# Reading a nanobody interface, one candidate at a time

The binder covers a mostly helical surface where aromatic and aliphatic side chains lie among charged ones. That surface belongs to a UbiD family decarboxylase from Nitrososphaerota, possibly to a single domain of it.

Target sequence: MSQIEAQYNEFTNAITQTVSNVDVNLLVKMMYLERKLPDAPPMVELVVDYNSGTNMQNKSEAIRAKYGFPMNVGEHGLTLVGQMGVPLVEEISKDRDIHFISGKATPASY

Starting nanobody: QVQLQESGGGLVQAGGSLRLSCAASGSTSDIFLMGWYRQAPGKQRELVAVIGSSLTGYADSVKGRFTISRDNAKNTVYLQMDSLRPEDTAVYYCNAFAQSDELAGYWGQGTQVTVSS

A model of the two together, with the target as the first chain:
Amino acid sequence: MSQIEAQYNEFTNAITQTVSNVDVNLLVKMMYLERKLPDAPPMVELVVDYNSGTNMQNKSEAIRAKYGFPMNVGEHGLTLVGQMGVPLVEEISKDRDIHFISGKATPASY
Amino acid sequence: QVQLQESGGGLVQAGGSLRLSCAASGSTSDIFLMGWYRQAPGKQRELVAVIGSSLTGYADSVKGRFTISRDNAKNTVYLQMDSLRPEDTAVYYCNAFAQSDELAGYWGQGTQVTVSS
């Protein structure tokens, strides 16, 4: 293992402790894209997995009302698509009914 | 190539404050993570604080006393150190990660912080 890789893991582990229910690879990719392209938030497909027993109708209505992203709602979660930054993902992650958040981030079009 | 230059270290009495700065120069557009390590005499270097675009992380020993921040326009990261204790005495190192073709890590030369009781 290289010294660079070990130090990188220490940094990413420290960040994940504050947002423990979010895939660290997603967060790091988003932070990278935000740094490289500061004028345009990345395009993100966010996959939100909820704890069992969660009322998905209520959750989807709340997210649509607050954020307004296109979404697909499933039995156990929902998928959001849109331009978003790390602060928005952090805010979403604070919902205690969320089990885990994952997804993909790419540069915004244009 | 990235160069990191720390400043702001010095001698301070316990309970006092210092603000460290780390200025990045060179190929800085690829830097996306920055942070601080410290090394006390006879101890291993340890993580103090890290900042990405907006998220931050801290070692438990400094939570509530230290604050990391970033000025993206100047490619500069700061470490505000309040309520300093003799146990904070160390050389403080700036560290940065950049991604172009490959992940690269960079270190500054360090700045001494000495906290007297």

Nothing here is measured: every structure and outcome is computed. Numbering runs sequentially along each chain, without an antibody scheme. Each candidate carries mutations in the binder and is compared with the template, the best design so far.

## Candidate 1

Is the variant with M34T in CDR1 and Q99M in CDR3 predicted to improve on the starting template?

Prediction: Yes, an improvement, and it becomes the template. Position 34 still only grazes target F11, and position 99 still rests against target Y32. Binder F32 gains target V28, and binder T56 a backbone hydrogen bond to target T18. Methionine may suit an aromatic neighbour better than polar glutamine does, but neither mutation is tested alone.

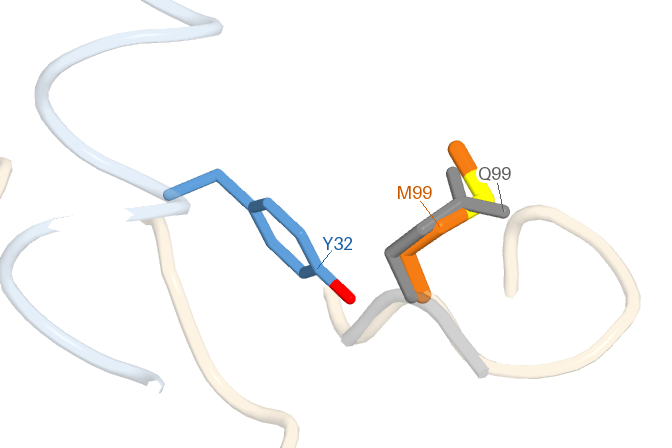
Q99M beside target Y32, with the old side chain gray, the new one orange and target residues blue. Throughout, dashed lines are the polar contacts of just the one model drawn; the discussion ignores those that don't recur across predictions.

## Candidate 2

Does L55F in CDR2 give better predicted affinity than the template has?

Prediction: No, far poorer. Leucine nestles among target V19, L27, M31, V86 and E90, whereas the phenylalanine variant cannot be placed reliably. This mostly hydrophobic pocket probably cannot accommodate a rigid ring.

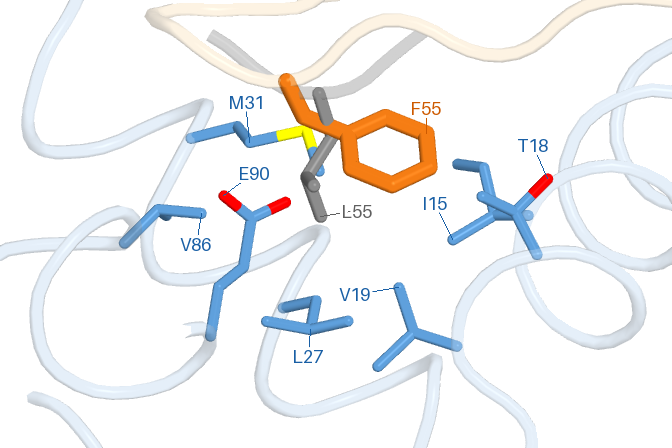
L55F with target I15, T18, V19, L27, M31, V86 and E90.

## Candidate 3

How would you characterise the expected outcome of V50K, G52T and S53A in CDR2, with F97R in CDR3?

Prediction: Severely impaired binding, with no dependable pose. In the template, V50 and F97 both meet target F11, G52 skims target M31, and S53 hydrogen-bonds to target E34. Two positive charges against a hydrophobic face are plausible culprits, though the four effects are inseparable.

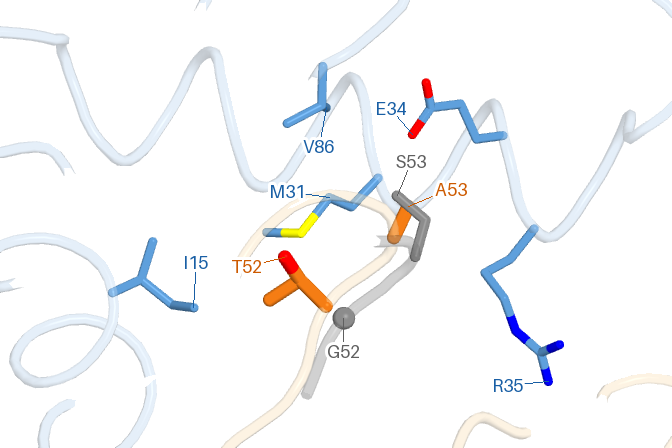
S53A and G52T, overlaid on the template's pose, with target I15, M31, E34, R35 and V86.

## Candidate 4

Is modelled binding lower or higher after T28D in CDR1?

Prediction: Higher, so T28D joins the template. Threonine brushes target R35, while aspartate makes no lasting contact. Binder V50 gains target A14, but binder L55 and T56 lose their links to target V19 and T18. These contacts do not explain the improvement; longer-range attraction to target R35 and K36 might.

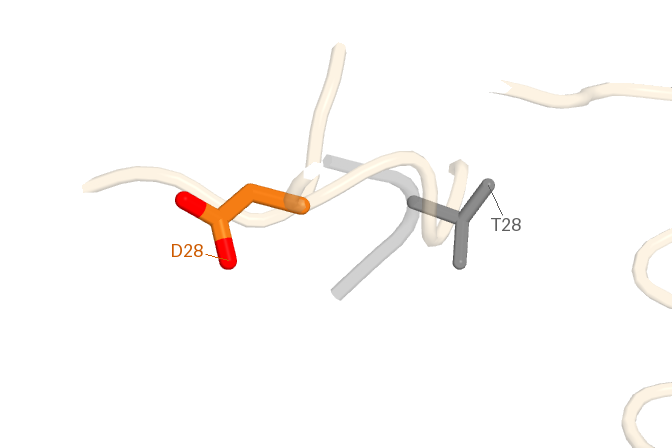
T28D, with the old binder overlaid on the new pose and no target residue close enough to draw.

## Candidate 5

With F32Y in CDR1, G52K and L55Q in CDR2, and L103F in CDR3, do we expect a stronger or weaker binder?

Prediction: Much weaker, and its placement is uncertain. Template F32 lies against target V28, M31 and Y32, and L103 against target I4, E5 and Y8. Polar replacements at 52 and 55, both near target I15 and M31, may be costly, but no single mutation can be blamed.

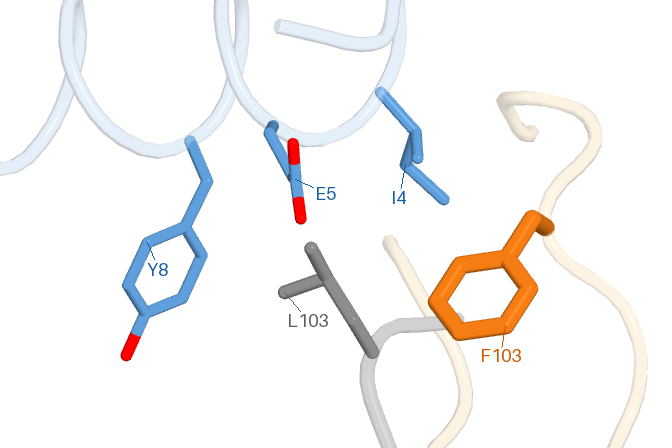
L103F, overlaid on the template's pose, with target I4, E5 and Y8.

## Candidate 6

How does D30N in CDR1 change predicted binding?

Prediction: It erodes binding, and the template stands. Aspartate lightly touches target R35, asparagine lightly touches target K36, and binder L33 gains target M31. Losing a negative charge near two basic residues might matter in this template, though such faint contacts settle little.

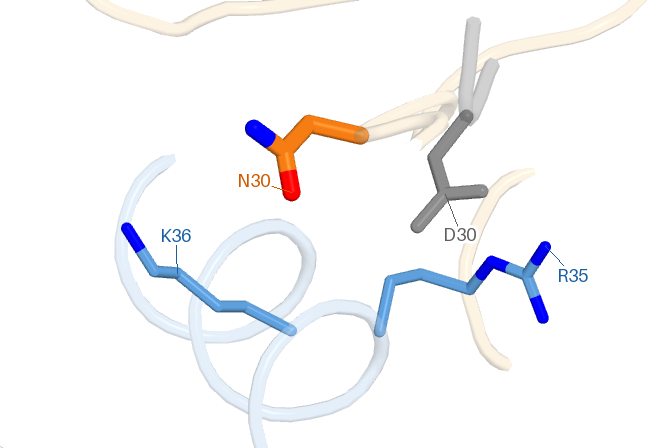
D30N with target R35 and K36.

## Candidate 7

Is S53I in CDR2 predicted to be an improvement on the template?

Prediction: No, a large step backward. Serine contacts target M31 and hydrogen-bonds to target E34. Isoleucine keeps M31 and reaches target R35, but gives up E34, while binder L55 loses M31. The branched side chain may crowd the loop out of position.

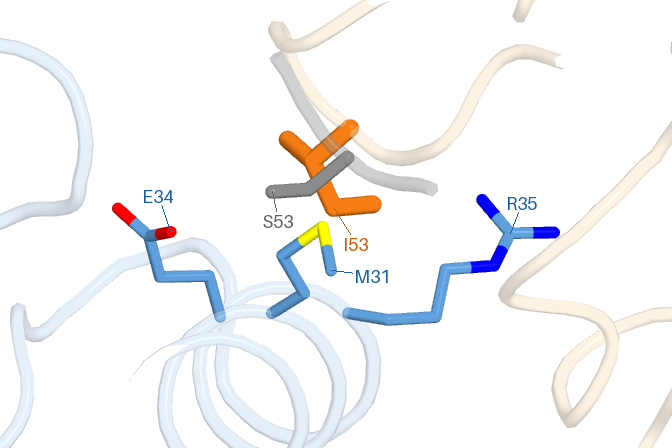
S53I with target M31, E34 and R35.

## Candidate 8

Do T56I in CDR2 and S100D in CDR3 bring better computed affinity?

Prediction: No, poorer affinity. Position 56 only skims target I15 with either side chain, so the added hydrophobicity finds little to bury. Position 100 loses its faint contact with target Y32. Such small changes leave the decline unexplained.

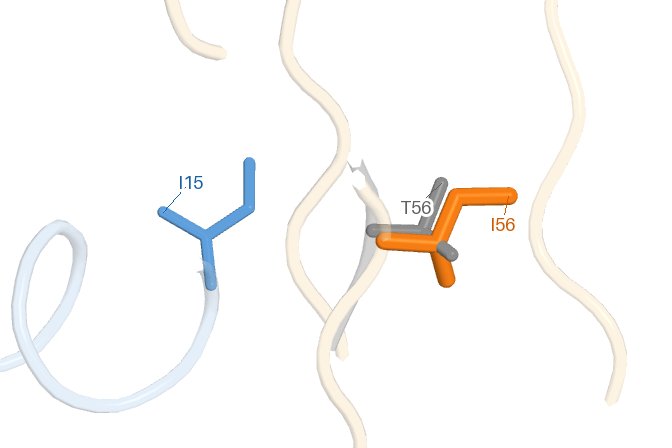
T56I with target I15.

## Candidate 9

What outcome do you expect from F32L in CDR1, S53L and T56I in CDR2, and S100L in CDR3?

Prediction: Greatly impaired binding. Binder L32 keeps target Y32 but trades V28 and M31 for R35. Binder L53 loses the bond to target E34, and L100 finds no steady partner. New backbone hydrogen bonds, from binder positions 28 and 29 to target R35 and from 56 to target T18, apparently cannot compensate. Bulk at 53 is again a suspect.

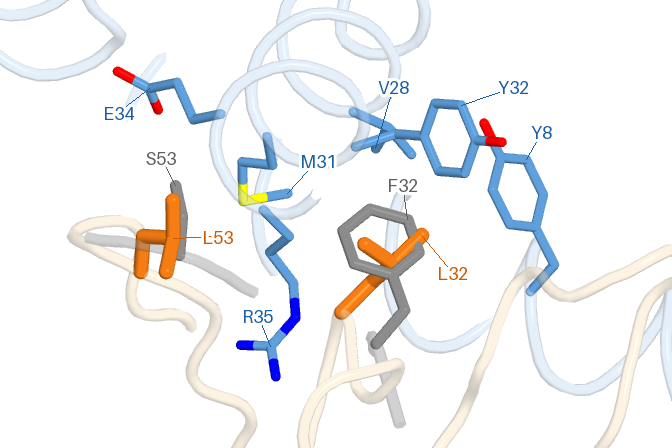
F32L and S53L with target Y8, V28, M31, Y32, E34 and R35.

## Candidate 10

Is predicted binding lower or higher after L33R in CDR1 and G57F in CDR2?

Prediction: Far lower, with no trustworthy pose. Template L33 sits against target Y8 and F11, while G57 grazes target A14 and I15. A buried charge at 33, a crowding ring at 57, or both could be responsible.

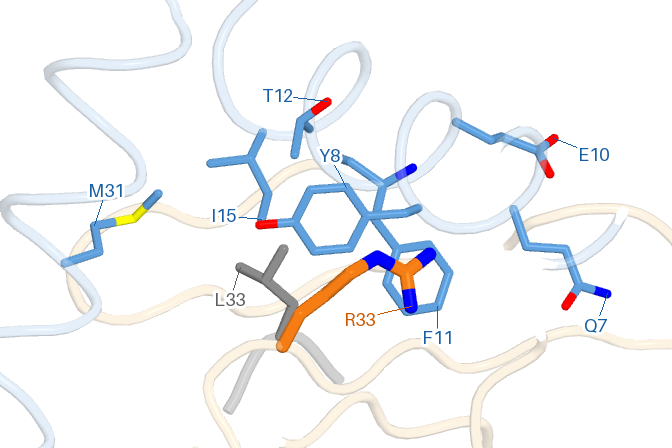
L33R, overlaid on the template's pose, with target Q7, Y8, E10, F11, T12, I15 and M31.

## Candidate 11

Should V50D in CDR2 and A104T in CDR3 make a stronger or weaker binder in the model?

Prediction: Much weaker, and no clear pose emerges. Template V50 covers target F11, A14 and I15, whereas A104 hardly reaches target I4. Burying a carboxylate strips away its water, making V50D the likelier cause.

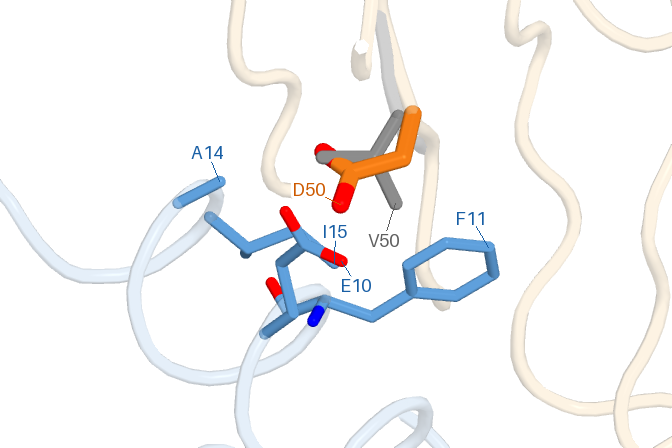
V50D, overlaid on the template's pose, with target E10, F11, A14 and I15.

## Candidate 12

What does G57R in CDR2 do to computed binding?

Prediction: It erodes binding sharply. Glycine only skirts target A14 and I15; arginine presses against both and hydrogen-bonds to target Q17. More contacts need not mean a better design. Perhaps so long a side chain fits only at a cost to the loop.

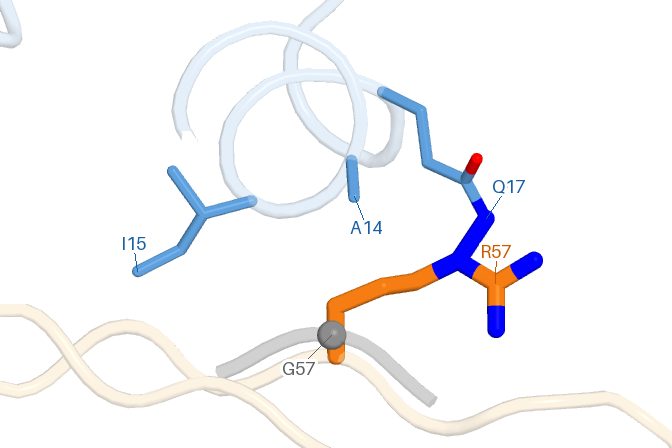
G57R with target A14, I15 and Q17.

## Candidate 13

Are I51W and G52R in CDR2, with F97L and A104V in CDR3, predicted to improve on the template?

Prediction: No, a major step backward, with an uncertain pose. Template positions 51, 52 and 104 have only marginal contacts, but F97 spans target I4, Q7, Y8 and F11. Shrinking it while enlarging the other three plausibly spoils the fit.

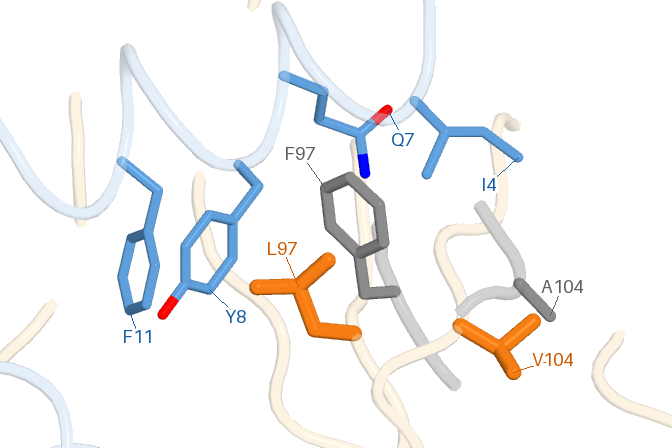
F97L and A104V with target I4, Q7, Y8 and F11.

## Candidate 14

Does F97W alone, in CDR3, give better expected affinity?

Prediction: No, far poorer, and the binder cannot be positioned with confidence. Tryptophan preserves aromatic character, so the space that phenylalanine occupies among target I4, Q7, Y8 and F11 seems selective for size and shape.

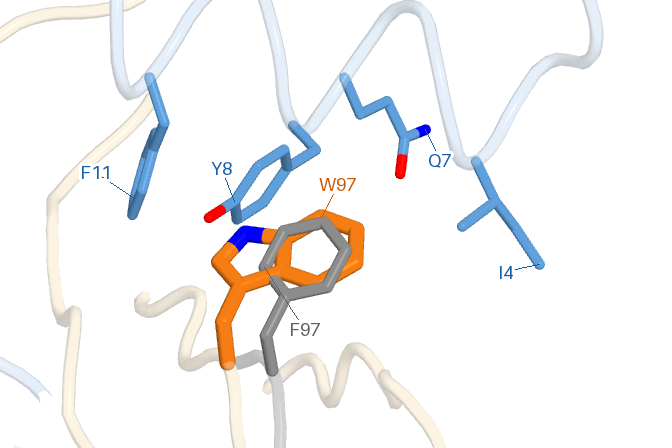
F97W with target I4, Q7, Y8 and F11.

## Candidate 15

How would you describe the modelled outcome of D30N in CDR1, with S53G, L55I and G57A in CDR2?

Prediction: Improved binding, and all four enter the template. Binder I55 keeps leucine's partners, target I15, L27, M31 and V86, and adds V19. Binder A57 settles against target A14 as V50 leaves it, and position 30 still grazes target R35.

Glycine at 53 surrenders the bond to target E34, suggesting that bulk, more than that lost bond, explains the S53I result. D30N hurts alone in candidate 6, so the CDR2 changes probably help, though none is isolated.

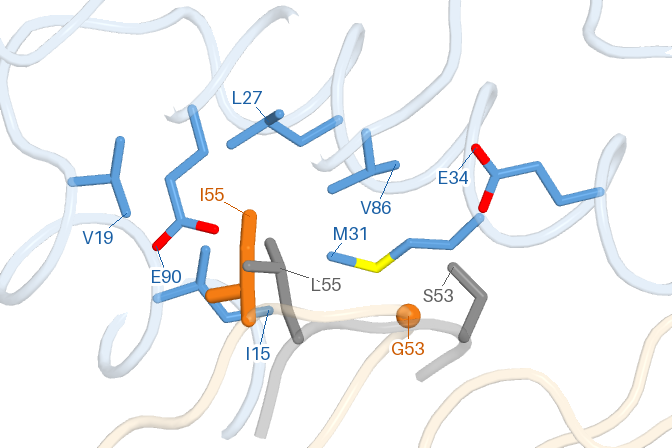
L55I and S53G with target I15, V19, L27, M31, E34, V86 and E90.

## Candidate 16

Is computed binding lower or higher after N30D, which restores the CDR1 aspartate?

Prediction: Neither; essentially the same, so the template keeps asparagine. Aspartate forms a salt bridge with target R35, and binder L33 and M99 gain contacts, but binder N72 loses its hydrogen bond to R35. The changes may cancel, and the value of this charge appears to depend on context.

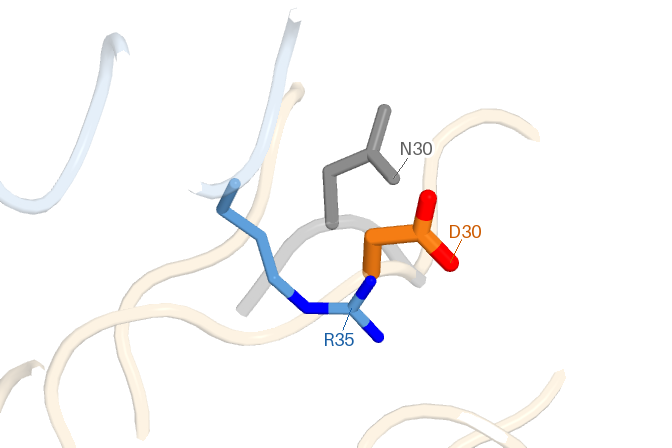
N30D with target R35.

## Candidate 17

Do you expect F32Y and G35K, both in CDR1, to give a stronger or weaker binder?

Prediction: Far weaker, without a reliable pose. Template F32 lies among target Y8, M31, Y32 and R35, and binder G35 just reaches target F11. Either an added hydroxyl or a long, charged lysine could disrupt this packing.

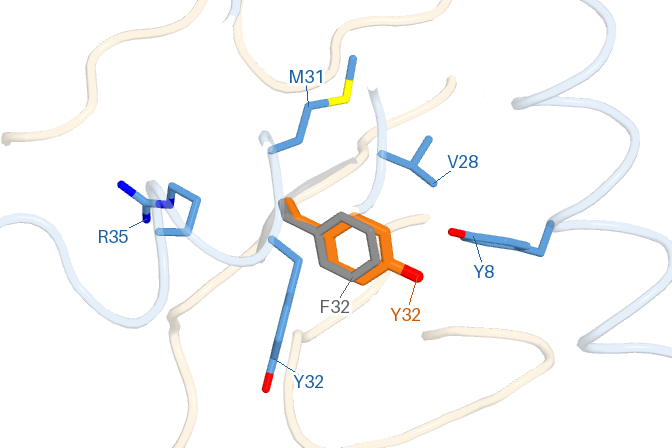
F32Y, overlaid on the template's pose, with target Y8, V28, M31, Y32 and R35.

## What this target wants

The best design is candidate 15, carrying T28D, D30N, M34T, S53G, L55I, G57A and Q99M. It is predicted to bind far better than the start, with a confidently modelled interface.

Final sequence: QVQLQESGGGLVQAGGSLRLSCAASGSDSNIFLTGWYRQAPGKQRELVAVIGGSITAYADSVKGRFTISRDNAKNTVYLQMDSLRPEDTAVYYCNAFAMSDELAGYWGQGTQVTVSS

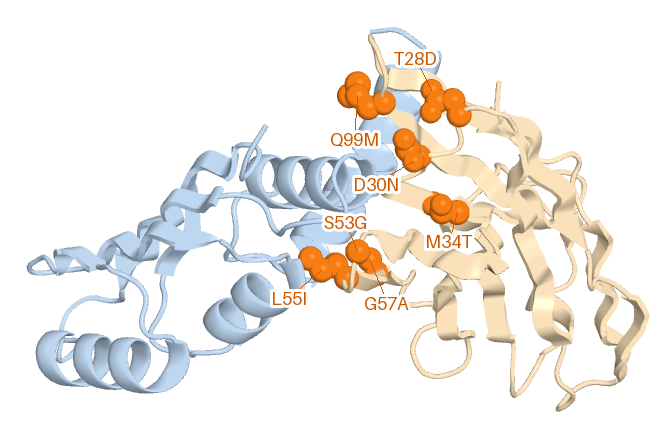
The final complex, with the target pale blue, the binder pale orange and side chains that differ from the start as orange spheres.

The predictions favor closely fitting hydrophobic side chains. Binder F32, L33, V50, F97 and L103 cover the face around target Y8 and F11, with M99 against target Y32. Position 55 suits isoleucine or leucine, in the pocket lined by target I15, L27, M31 and V86.

Small residues are favored at binder positions 53 and 57, and aspartate at 28, while the best design is indifferent to aspartate or asparagine at 30. Binder Y37, S54, N72 and W107 hydrogen-bond to target E10, E90, R35 and Q7 respectively, though no candidate varies them.

The predictions argue most directly against phenylalanine at 55, tryptophan at 97, isoleucine at 53 and arginine at 57. Charges on the hydrophobic face also look unfavorable, although that evidence comes from combined mutations.